A helical minibinder against a WXG100 family protein

The target is a WXG100 family type VII secretion target from the PVC group of bacteria.

Target sequence: MARAVVDPEELRRFAADLKRFNNDLKGEISSLHHRFVKLGETWQDQEQAKFAEQFEQMIRALAKFADAADKHVPFLLRKAERIKEYLDQR

Starting design: TKDELFKMAFRILKLLQRFIDMASDDEDDDDDEMEETKEFLLKMATANKRPVVAFLDMMMDMMDDDDDDDD

The predicted pose of the binder on its target:
Amino acid sequence: MARAVVDPEELRRFAADLKRFNNDLKGEISSLHHRFVKLGETWQDQEQAKFAEQFEQMIRALAKFADAADKHVPFLLRKAERIKEYLDQR
Amino acid sequence: TKDELFKMAFRILKLLQRFIDMASDDEDDDDDEMEETKEFLLKMATANKRPVVAFLDMMMDMMDDDDDDDD
């Protein structure tokens, strides 16, 4: 008999850690974006335009990552719940 | 204010690194889907370091106000 069944608490813990990290990341992305927009109100030169291009590329990549992580959280949580229900019914 | 942007981007880099450390931790089990999720997100987080580092590098160059790269 294999010991391949994951402990649902480990799965739930990873999902919780991922969710916490993702919330932190989203908050930092939002703050950074807001700060950059505010800077653009008082900083308007050729350097700002170059920063804007690089900044948007960075933000877009970070947002993609946060979205992917956010989609995995409920999947992992549902799996942990199914495993727990299965184990409890035995 | 540019300092503030730099510090905020650096915090994001640190967050990415902390996730990479967490996902690369001793994984020697268990659930294939959890391991696949870790590997997938680890690849994305590592790839996201590049644009963050590029932005930080650009900020450092402009804060030095140095573009005397004449050949």

The starting design lays two helices, joined by an acidic loop, along the helical target. In the binder's first helix, Leu5, Met8, Ile12, Leu15, Leu16 and Phe19 cover a largely hydrophobic strip, while Glu4 and Arg11 form salt bridges with the target's Arg35 and Glu28. The second helix runs from the target's Lys79 past Phe65 and Met58 to Phe51.

All structures here, and all verdicts on whether binding rises, falls or holds, are computed rather than measured. Each candidate mutates the working design, the best binder so far, and is compared with it.

Candidate 1. Arg11 to Leu and Asp31 to Glu change two salt-bridging residues: Arg11 pairs with the target's Glu28, and Asp31 with its Lys79 while resting on its Val6. Does binding go up, go down or stay flat? Prediction: Down, by a wide margin. The model cannot place this binder reliably, so its contacts are unknown. Leucine cannot pair with glutamate, a plausible cost, but either mutation could be responsible.

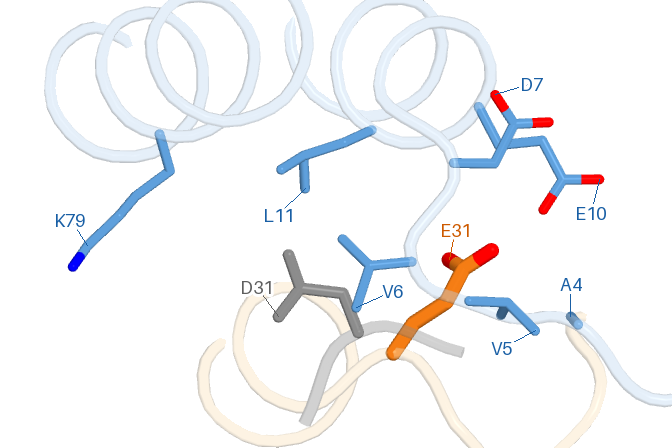
Asp31 to Glu near the target's Val6, Glu10 and Lys79, with the old side chain gray, the new one orange and target residues blue. Dashes in these pictures mark polar contacts in a single prediction; the text counts only contacts that most of the models share.

Candidate 2. Met22 to Glu replaces a first-helix residue lying on the target's Phe14 and Asp17, and Asp28 to Met replaces a loop residue with no stable partner. True or false: this candidate outperforms the working design. Prediction: True. Glu22 makes no lasting contact, but Met28 settles against the target's Val6, Glu10, Leu11 and Phe14. A flexible nonpolar chain probably suits this mostly greasy patch, although the two mutations are not tested apart. Both carry forward.

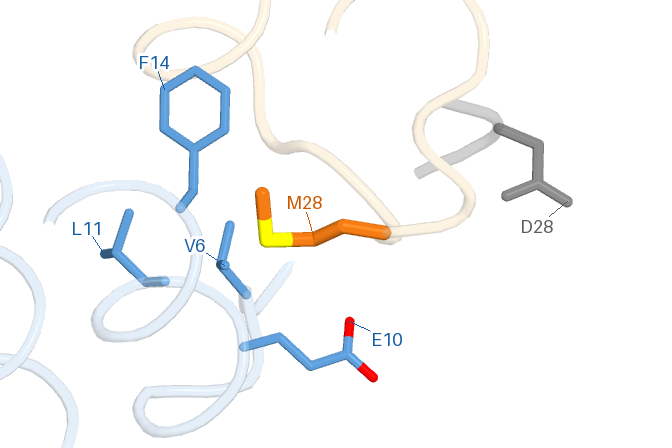
Asp28 to Met beside the target's Val6, Glu10, Leu11 and Phe14, with the old binder laid onto the new pose.

Candidate 3. Glu33 to Met and Asn48 to Tyr both fall in the second helix. Glu33 touches the target's Phe75 and forms a salt bridge with its Lys79; Asn48 sits on the target's Ala61 and Leu62, hydrogen-bonding to the latter's backbone. Does the pair affect binding? Prediction: It seems to, and binding weakens. Met33 meets the target's Phe75, Leu76 and Lys79, and Tyr48 its Ala61, Lys64 and Phe65. The added packing apparently fails to repay the lost salt bridge and hydrogen bond.

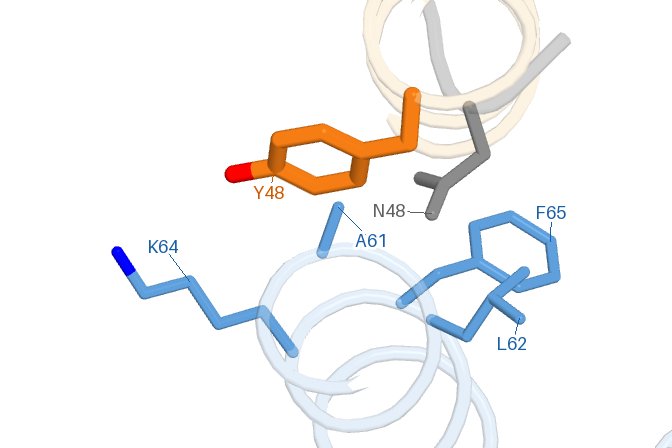
Asn48 to Tyr beside the target's Ala61, Leu62, Lys64 and Phe65.

Candidate 4. Thr37 to Ser removes a methyl group from a second-helix residue resting on the target's His72. Where does this candidate land relative to the working design? Prediction: Below it. Ser37 hydrogen-bonds to that histidine but no longer packs against it. The snug fit of threonine may be worth more than a hydrogen bond that competes with water.

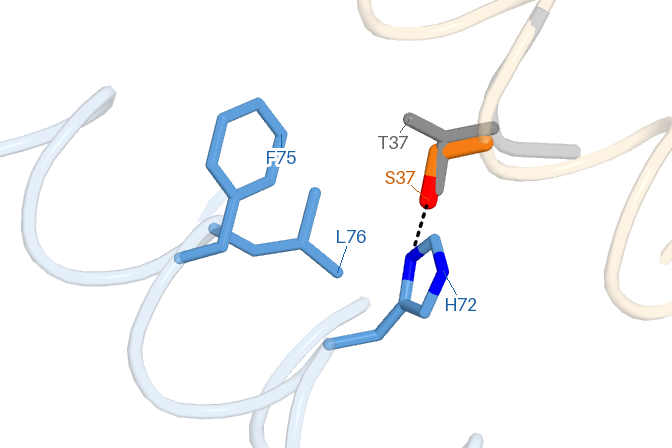
Thr37 to Ser near the target's His72, Phe75 and Leu76.

Candidate 5. Met62 to Ile alters the far end of the second helix, where methionine touches the target's Trp43 and Phe51. Is it affinity-enhancing, affinity-reducing or neutral? Prediction: Neutral. Ile62 keeps both aromatic partners and also reaches the target's Glu47. Either nonpolar side chain seems adequate, and the working design retains methionine.

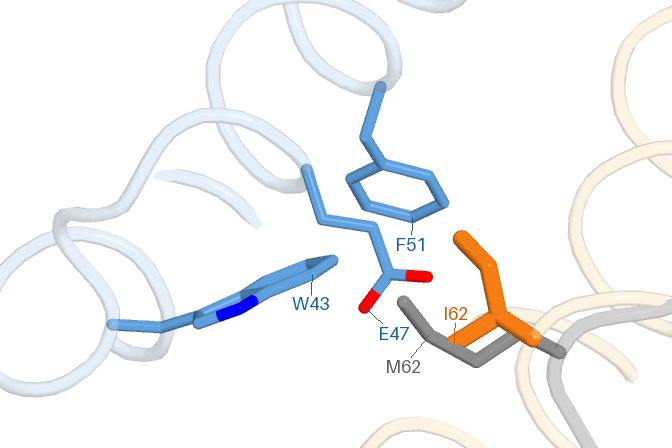
Met62 to Ile beside the target's Trp43, Glu47 and Phe51.

Candidate 6. Pro51 to Leu and Phe55 to Val sit a turn apart in the second helix. The proline contacts the target's Met58, and the phenylalanine the target's Gln54, Phe55 and Met58. Would binding suffer? Prediction: No, it would improve. Both new residues keep those partners, Val55 adds the target's Phe51, and the binder's Ile12 gains the target's Ile29 and Leu32. Removing proline may steady the helix, and the smaller valine may let the binder sit closer, but their shares cannot be separated. Both join the working design.

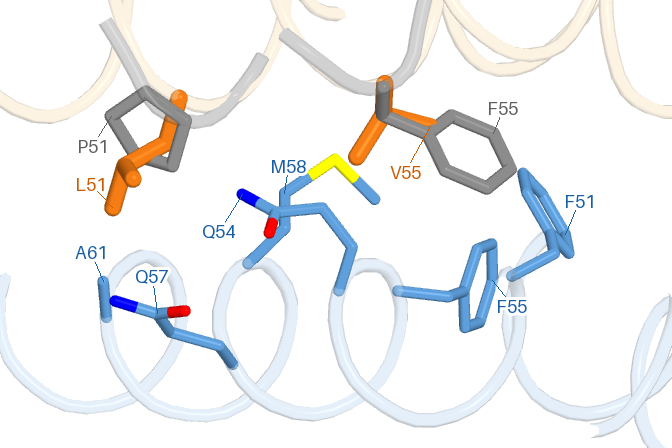
Pro51 to Leu and Phe55 to Val near the target's Phe51, Gln54, Phe55 and Met58.

Candidate 7. Glu33 to Tyr puts an aromatic ring where glutamate lies on the target's Phe75 and pairs with its Lys79. Is binding up, down or flat? Prediction: Down. Tyr33 keeps the phenylalanine but loses the lysine altogether. Together with candidate 3, this suggests that the negative charge matters here.

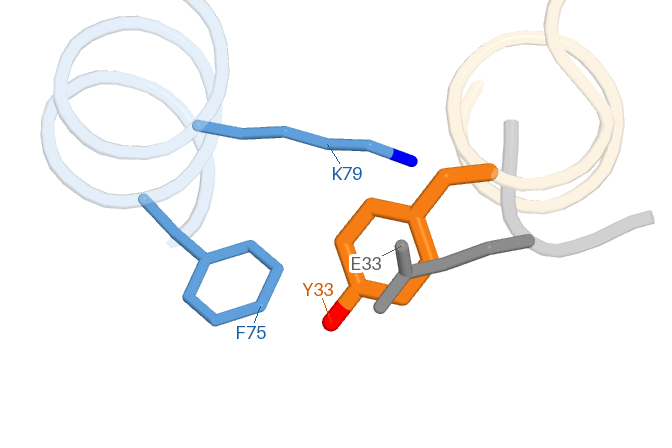
Glu33 to Tyr beside the target's Phe75 and Lys79.

Candidate 8. Asp29 to Pro changes a loop residue that only grazes the target's Ala4. True or false: this candidate beats the working design. Prediction: False, it underperforms. Pro29 finds no stable partner, and the binder's nearby Met34 loses the target's Leu76. So little direct contact is at stake that proline's restricted backbone, reshaping the loop, is the likelier cause.

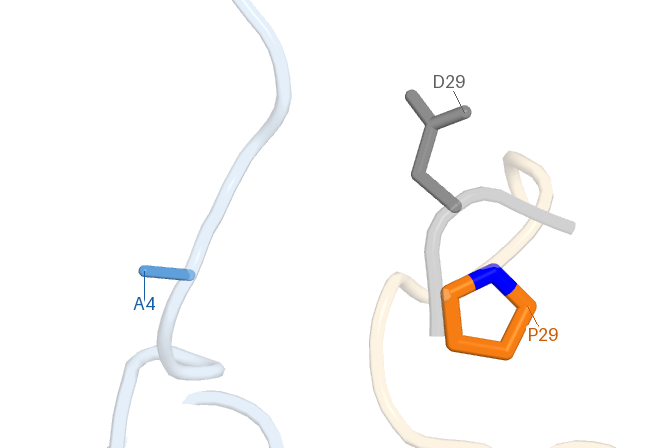
Asp29 to Pro near the target's Ala4.

Candidate 9. Met34 to Phe and Thr37 to Glu alter the early second helix, where Met34 lies among the target's Leu11, Phe14 and Leu76, and Thr37 meets its His72. Does binding change? Prediction: It appears to weaken. Glu37 still touches the histidine, but Phe34 misses the target's Leu76, and the binder's Glu33 stops packing against the target's Phe75 and Lys79. A rigid ring may fit less well than methionine, though losing threonine could also account for the decline.

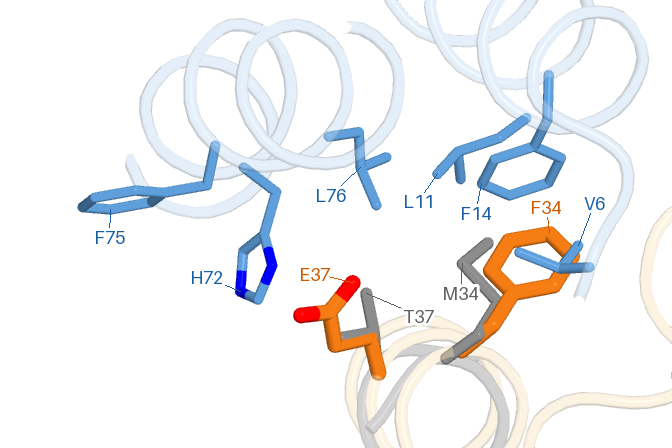
Met34 to Phe and Thr37 to Glu near the target's Leu11, Phe14, His72 and Leu76.

Candidate 10. Thr1 to Ser trims the binder's first residue, which just brushes the target's Leu39. Does this land above, below or level with the working design? Prediction: Above it. Ser1 lightly touches the target's Arg35 and Leu39, and the distant Met28 of the binder regains contact with the target's Phe14. These contacts offer no clear explanation. Ser1 carries forward.

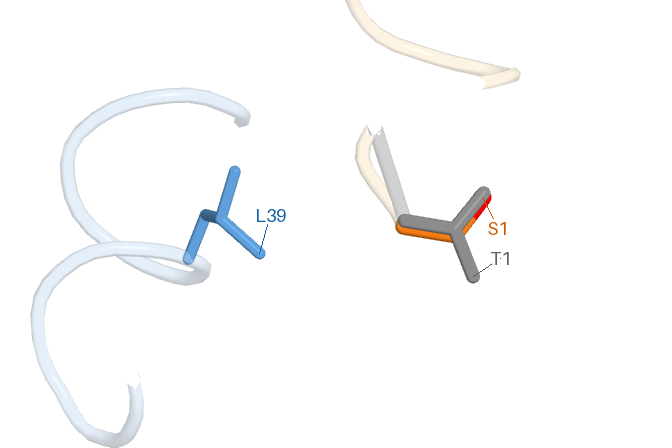
Thr1 to Ser near the target's Leu39.

Candidate 11. Glu27 to Asn neutralizes a loop residue with no regular target contact, and Met62 to Ile replaces one now touching the target's Trp43, Glu47 and Phe51. Classify the pair as enhancing, reducing or neutral for affinity. Prediction: Neutral. Asn27 stays unengaged and Ile62 keeps the same partners, so the charge at binder position 27 seems dispensable. Neither mutation is kept.

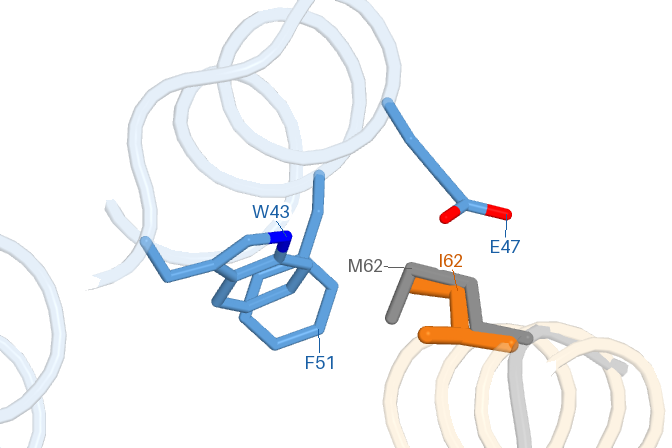
Met62 to Ile among the target's Trp43, Glu47 and Phe51.

Candidate 12. Asn48 to Ser shortens the residue that sits on the target's Ala61 and Leu62 and bonds to the Leu62 backbone. It comes with Met62 to Ile, beside the target's Trp43, Glu47 and Phe51. Would binding suffer? Prediction: No, it would hold steady. Ser48 gives up the packing but hydrogen-bonds to the backbone of the target's Ala61, and Ile62 preserves its contacts. A compact polar residue seems sufficient at binder position 48. The working design is unchanged.

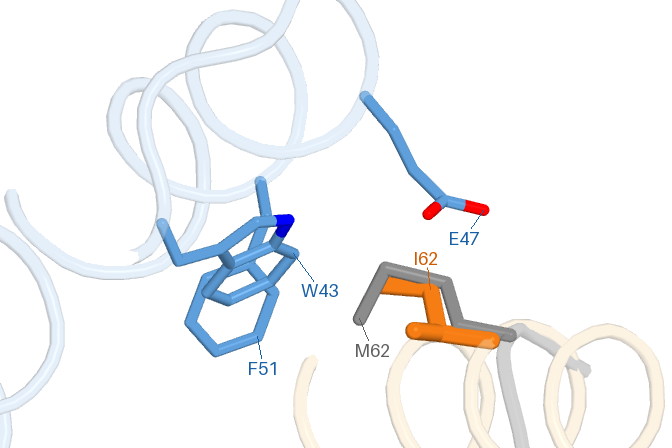
Met62 to Ile next to the target's Trp43, Glu47 and Phe51.

Candidate 13. Asp29 to Pro is combined with Thr37 to Ser. The aspartate now skims the target's Val6 and Glu10, and the threonine rests on its His72. Up, down or flat? Prediction: Down, as with each mutation alone. Pro29 is out of steady contact and Ser37 again trades packing for a hydrogen bond. The binder's Met28 loses the target's Glu10 and Phe14, consistent with a disturbed loop.

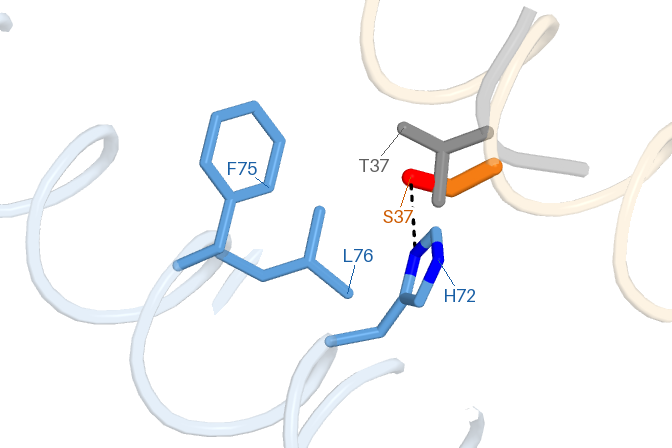
Thr37 to Ser beside the target's His72, Phe75 and Leu76.

Candidate 14. Ala9 to Tyr and Ile12 to Val redistribute bulk in the first helix. Ala9 touches the target's Leu32, and Ile12 its Glu28, Ile29, Leu32 and Leu62. True or false: this outperforms the working design. Prediction: False, it falls short. Tyr9 reaches the target's Leu32, Phe55 and Met58, but Val12 retains only its Leu62, and the binder's Lys2 and Leu5 lose contacts. Tyrosine may prop the helix away from the target, valine may leave a gap, or both.

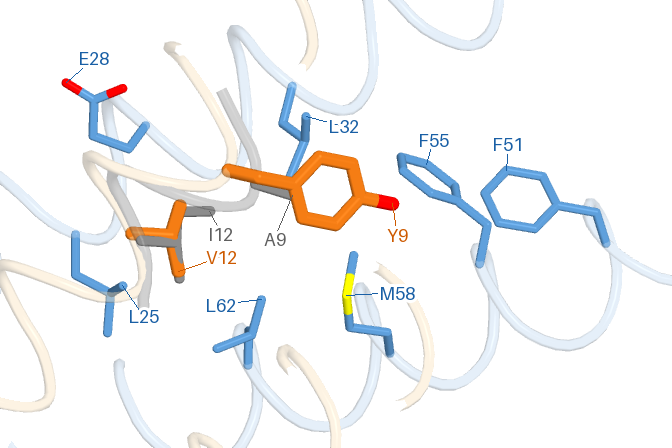
Ala9 to Tyr and Ile12 to Val near the target's Glu28, Leu32, Phe55, Met58 and Leu62.

Candidate 15. Met44 to Asp and Asn48 to Tyr change the middle of the second helix. Met44 covers the target's Lys64, Phe65 and Ala68, while Asn48 meets its Ala61 and Leu62 with a backbone hydrogen bond. Is binding affected? Prediction: It seems so, for the worse. Asp44 keeps only the target's Phe65, and Tyr48 touches its Ala61 and Phe65 without the bond. A short, charged side chain is probably poor cover for this nonpolar surface, though tyrosine may share the blame.

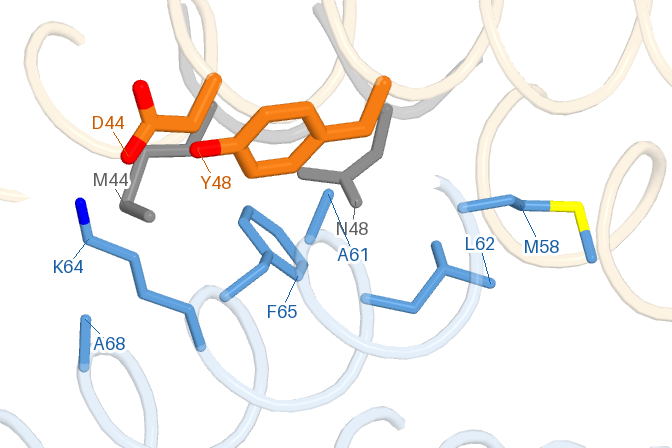
Met44 to Asp and Asn48 to Tyr near the target's Ala61, Leu62, Lys64, Phe65 and Ala68.

Candidate 16. Lys38 to Tyr and Met58 to Glu lie far apart on the second helix. The lysine leans on the target's Phe14, and the methionine on its Lys50, Phe51 and Gln54. Where does the pair land against the working design? Prediction: Below it. Tyr38 has no lasting contact, and Glu58 touches only the target's Phe51, forming no salt bridge with its Lys50. Reduced packing at either site could explain the result.

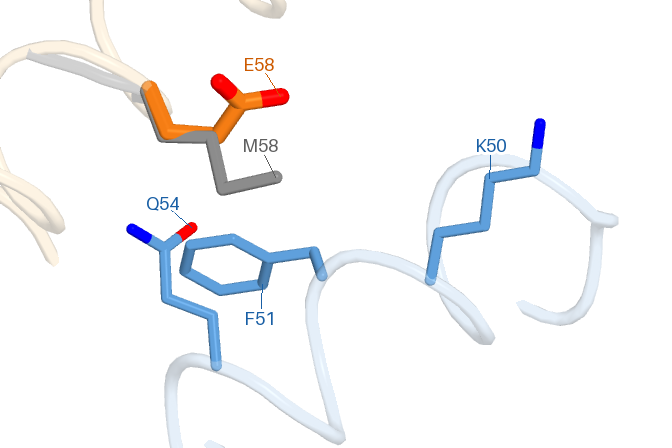
Met58 to Glu beside the target's Lys50, Phe51 and Gln54.

Candidate 17. Lys38 to Arg keeps the charge beside the target's Phe14, and Val52 to Trp enlarges a second-helix residue touching the target's Met58 and Leu62. Is the pair affinity-enhancing, affinity-reducing or neutral? Prediction: Affinity-reducing. Arg38 hardly reaches the phenylalanine. Trp52 adds the target's Leu32 and Ile59, but the binder's Leu5 loses the target's Phe51 and Phe55, and its Phe19 loses the target's Phe65. The large ring may crowd the first helix, although arginine's part is unresolved.

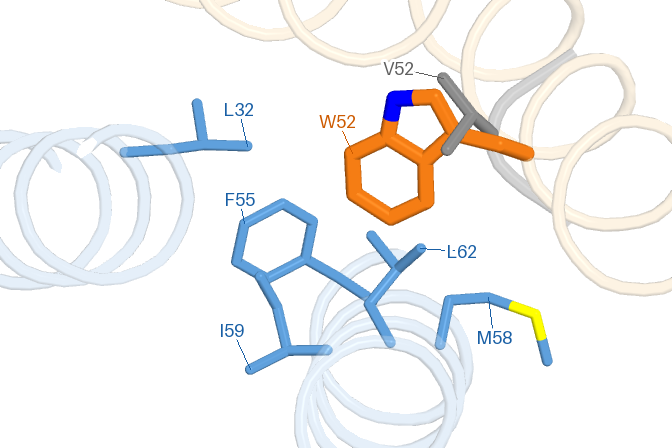
Val52 to Trp among the target's Leu32, Phe55, Met58, Ile59 and Leu62.

Candidate 18. Leu15 to Trp and Asn48 to Gln enlarge a residue in each helix. Leu15 lies on the target's Asp24 and Glu28; Asn48 sits on its Ala61 and Leu62, bonded to the Leu62 backbone. Would binding suffer? Prediction: Yes, severely. Trp15 shifts to the target's Phe21, Asp24 and Leu25, while Gln48 keeps the hydrogen bond and adds its Phe65. Excess bulk is a possible cause, but the contacts do not explain so large a drop.

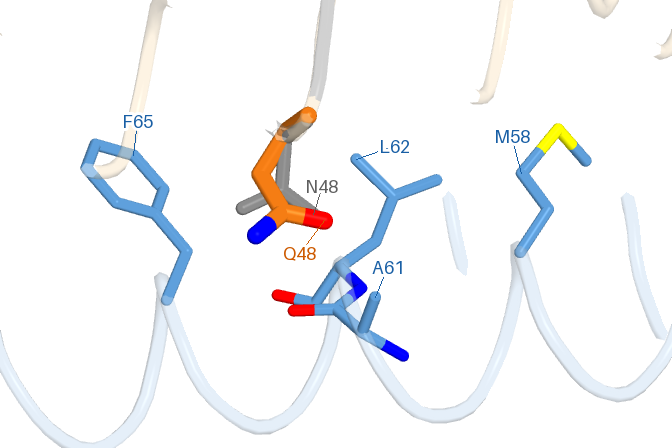
Asn48 to Gln near the target's Met58, Ala61, Leu62 and Phe65.

Candidate 19. Met62 to Ile is made alone in the current working design, where methionine meets the target's Trp43, Glu47 and Phe51. Up, down or flat? Prediction: Flat. Isoleucine keeps the same partners, again suggesting tolerance for either nonpolar shape. Methionine stays.

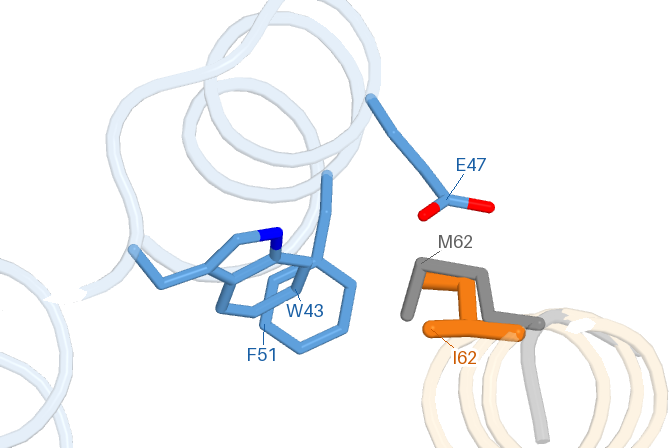
Met62 to Ile against the target's Trp43, Glu47 and Phe51.

The best design overall is candidate 10, which carries Thr1 to Ser, Met22 to Glu, Asp28 to Met, Pro51 to Leu and Phe55 to Val. Its interface is modelled with confidence, and it is predicted to bind far better than the starting design.

Final design: SKDELFKMAFRILKLLQRFIDEASDDEMDDDDEMEETKEFLLKMATANKRLVVAVLDMMMDMMDDDDDDDD

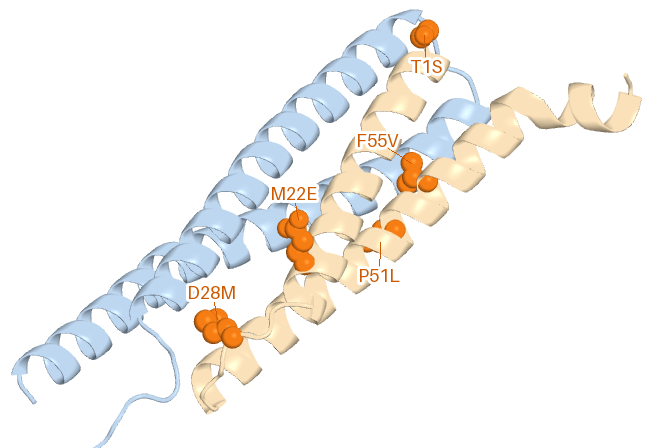
The whole final complex, with the target pale blue, the binder pale orange and side chains that differ from the start as orange spheres.

The predictions favor a long nonpolar face built largely from medium-sized side chains. The binder's Leu5, Met8, Ile12, Leu15, Leu16 and Phe19 cover the target's strip through Phe36, Leu32, Phe21 and Phe65. Flexible methionines at binder positions 28 and 34 suit the target's Leu11 and Phe14. Further along, the binder's Met44, Leu51, Val52, Val55 and Met58 follow the target from Phe65 to Phe51, and binder position 62 accepts methionine or isoleucine.

Among the binder's polar positions, the predictions favor glutamate at 33 for the target's Lys79, threonine at 37 for its His72, and asparagine or serine at 48 to reach its backbone. Serine at position 1 is also favored, for unclear reasons. Keeping the binder's Arg11 and Asp31 salt bridges and its Lys38 looks prudent, though none is changed alone.

The predictions argue against proline at binder position 29, serine at 37 and an uncharged residue at 33. With less certainty, because these mutations come in pairs, they disfavor acidic replacements for the binder's Met44 and Met58, and large aromatic rings at binder positions 9, 15, 34, 38, 48 and 52. Touching more of this target does not by itself bring better predicted binding.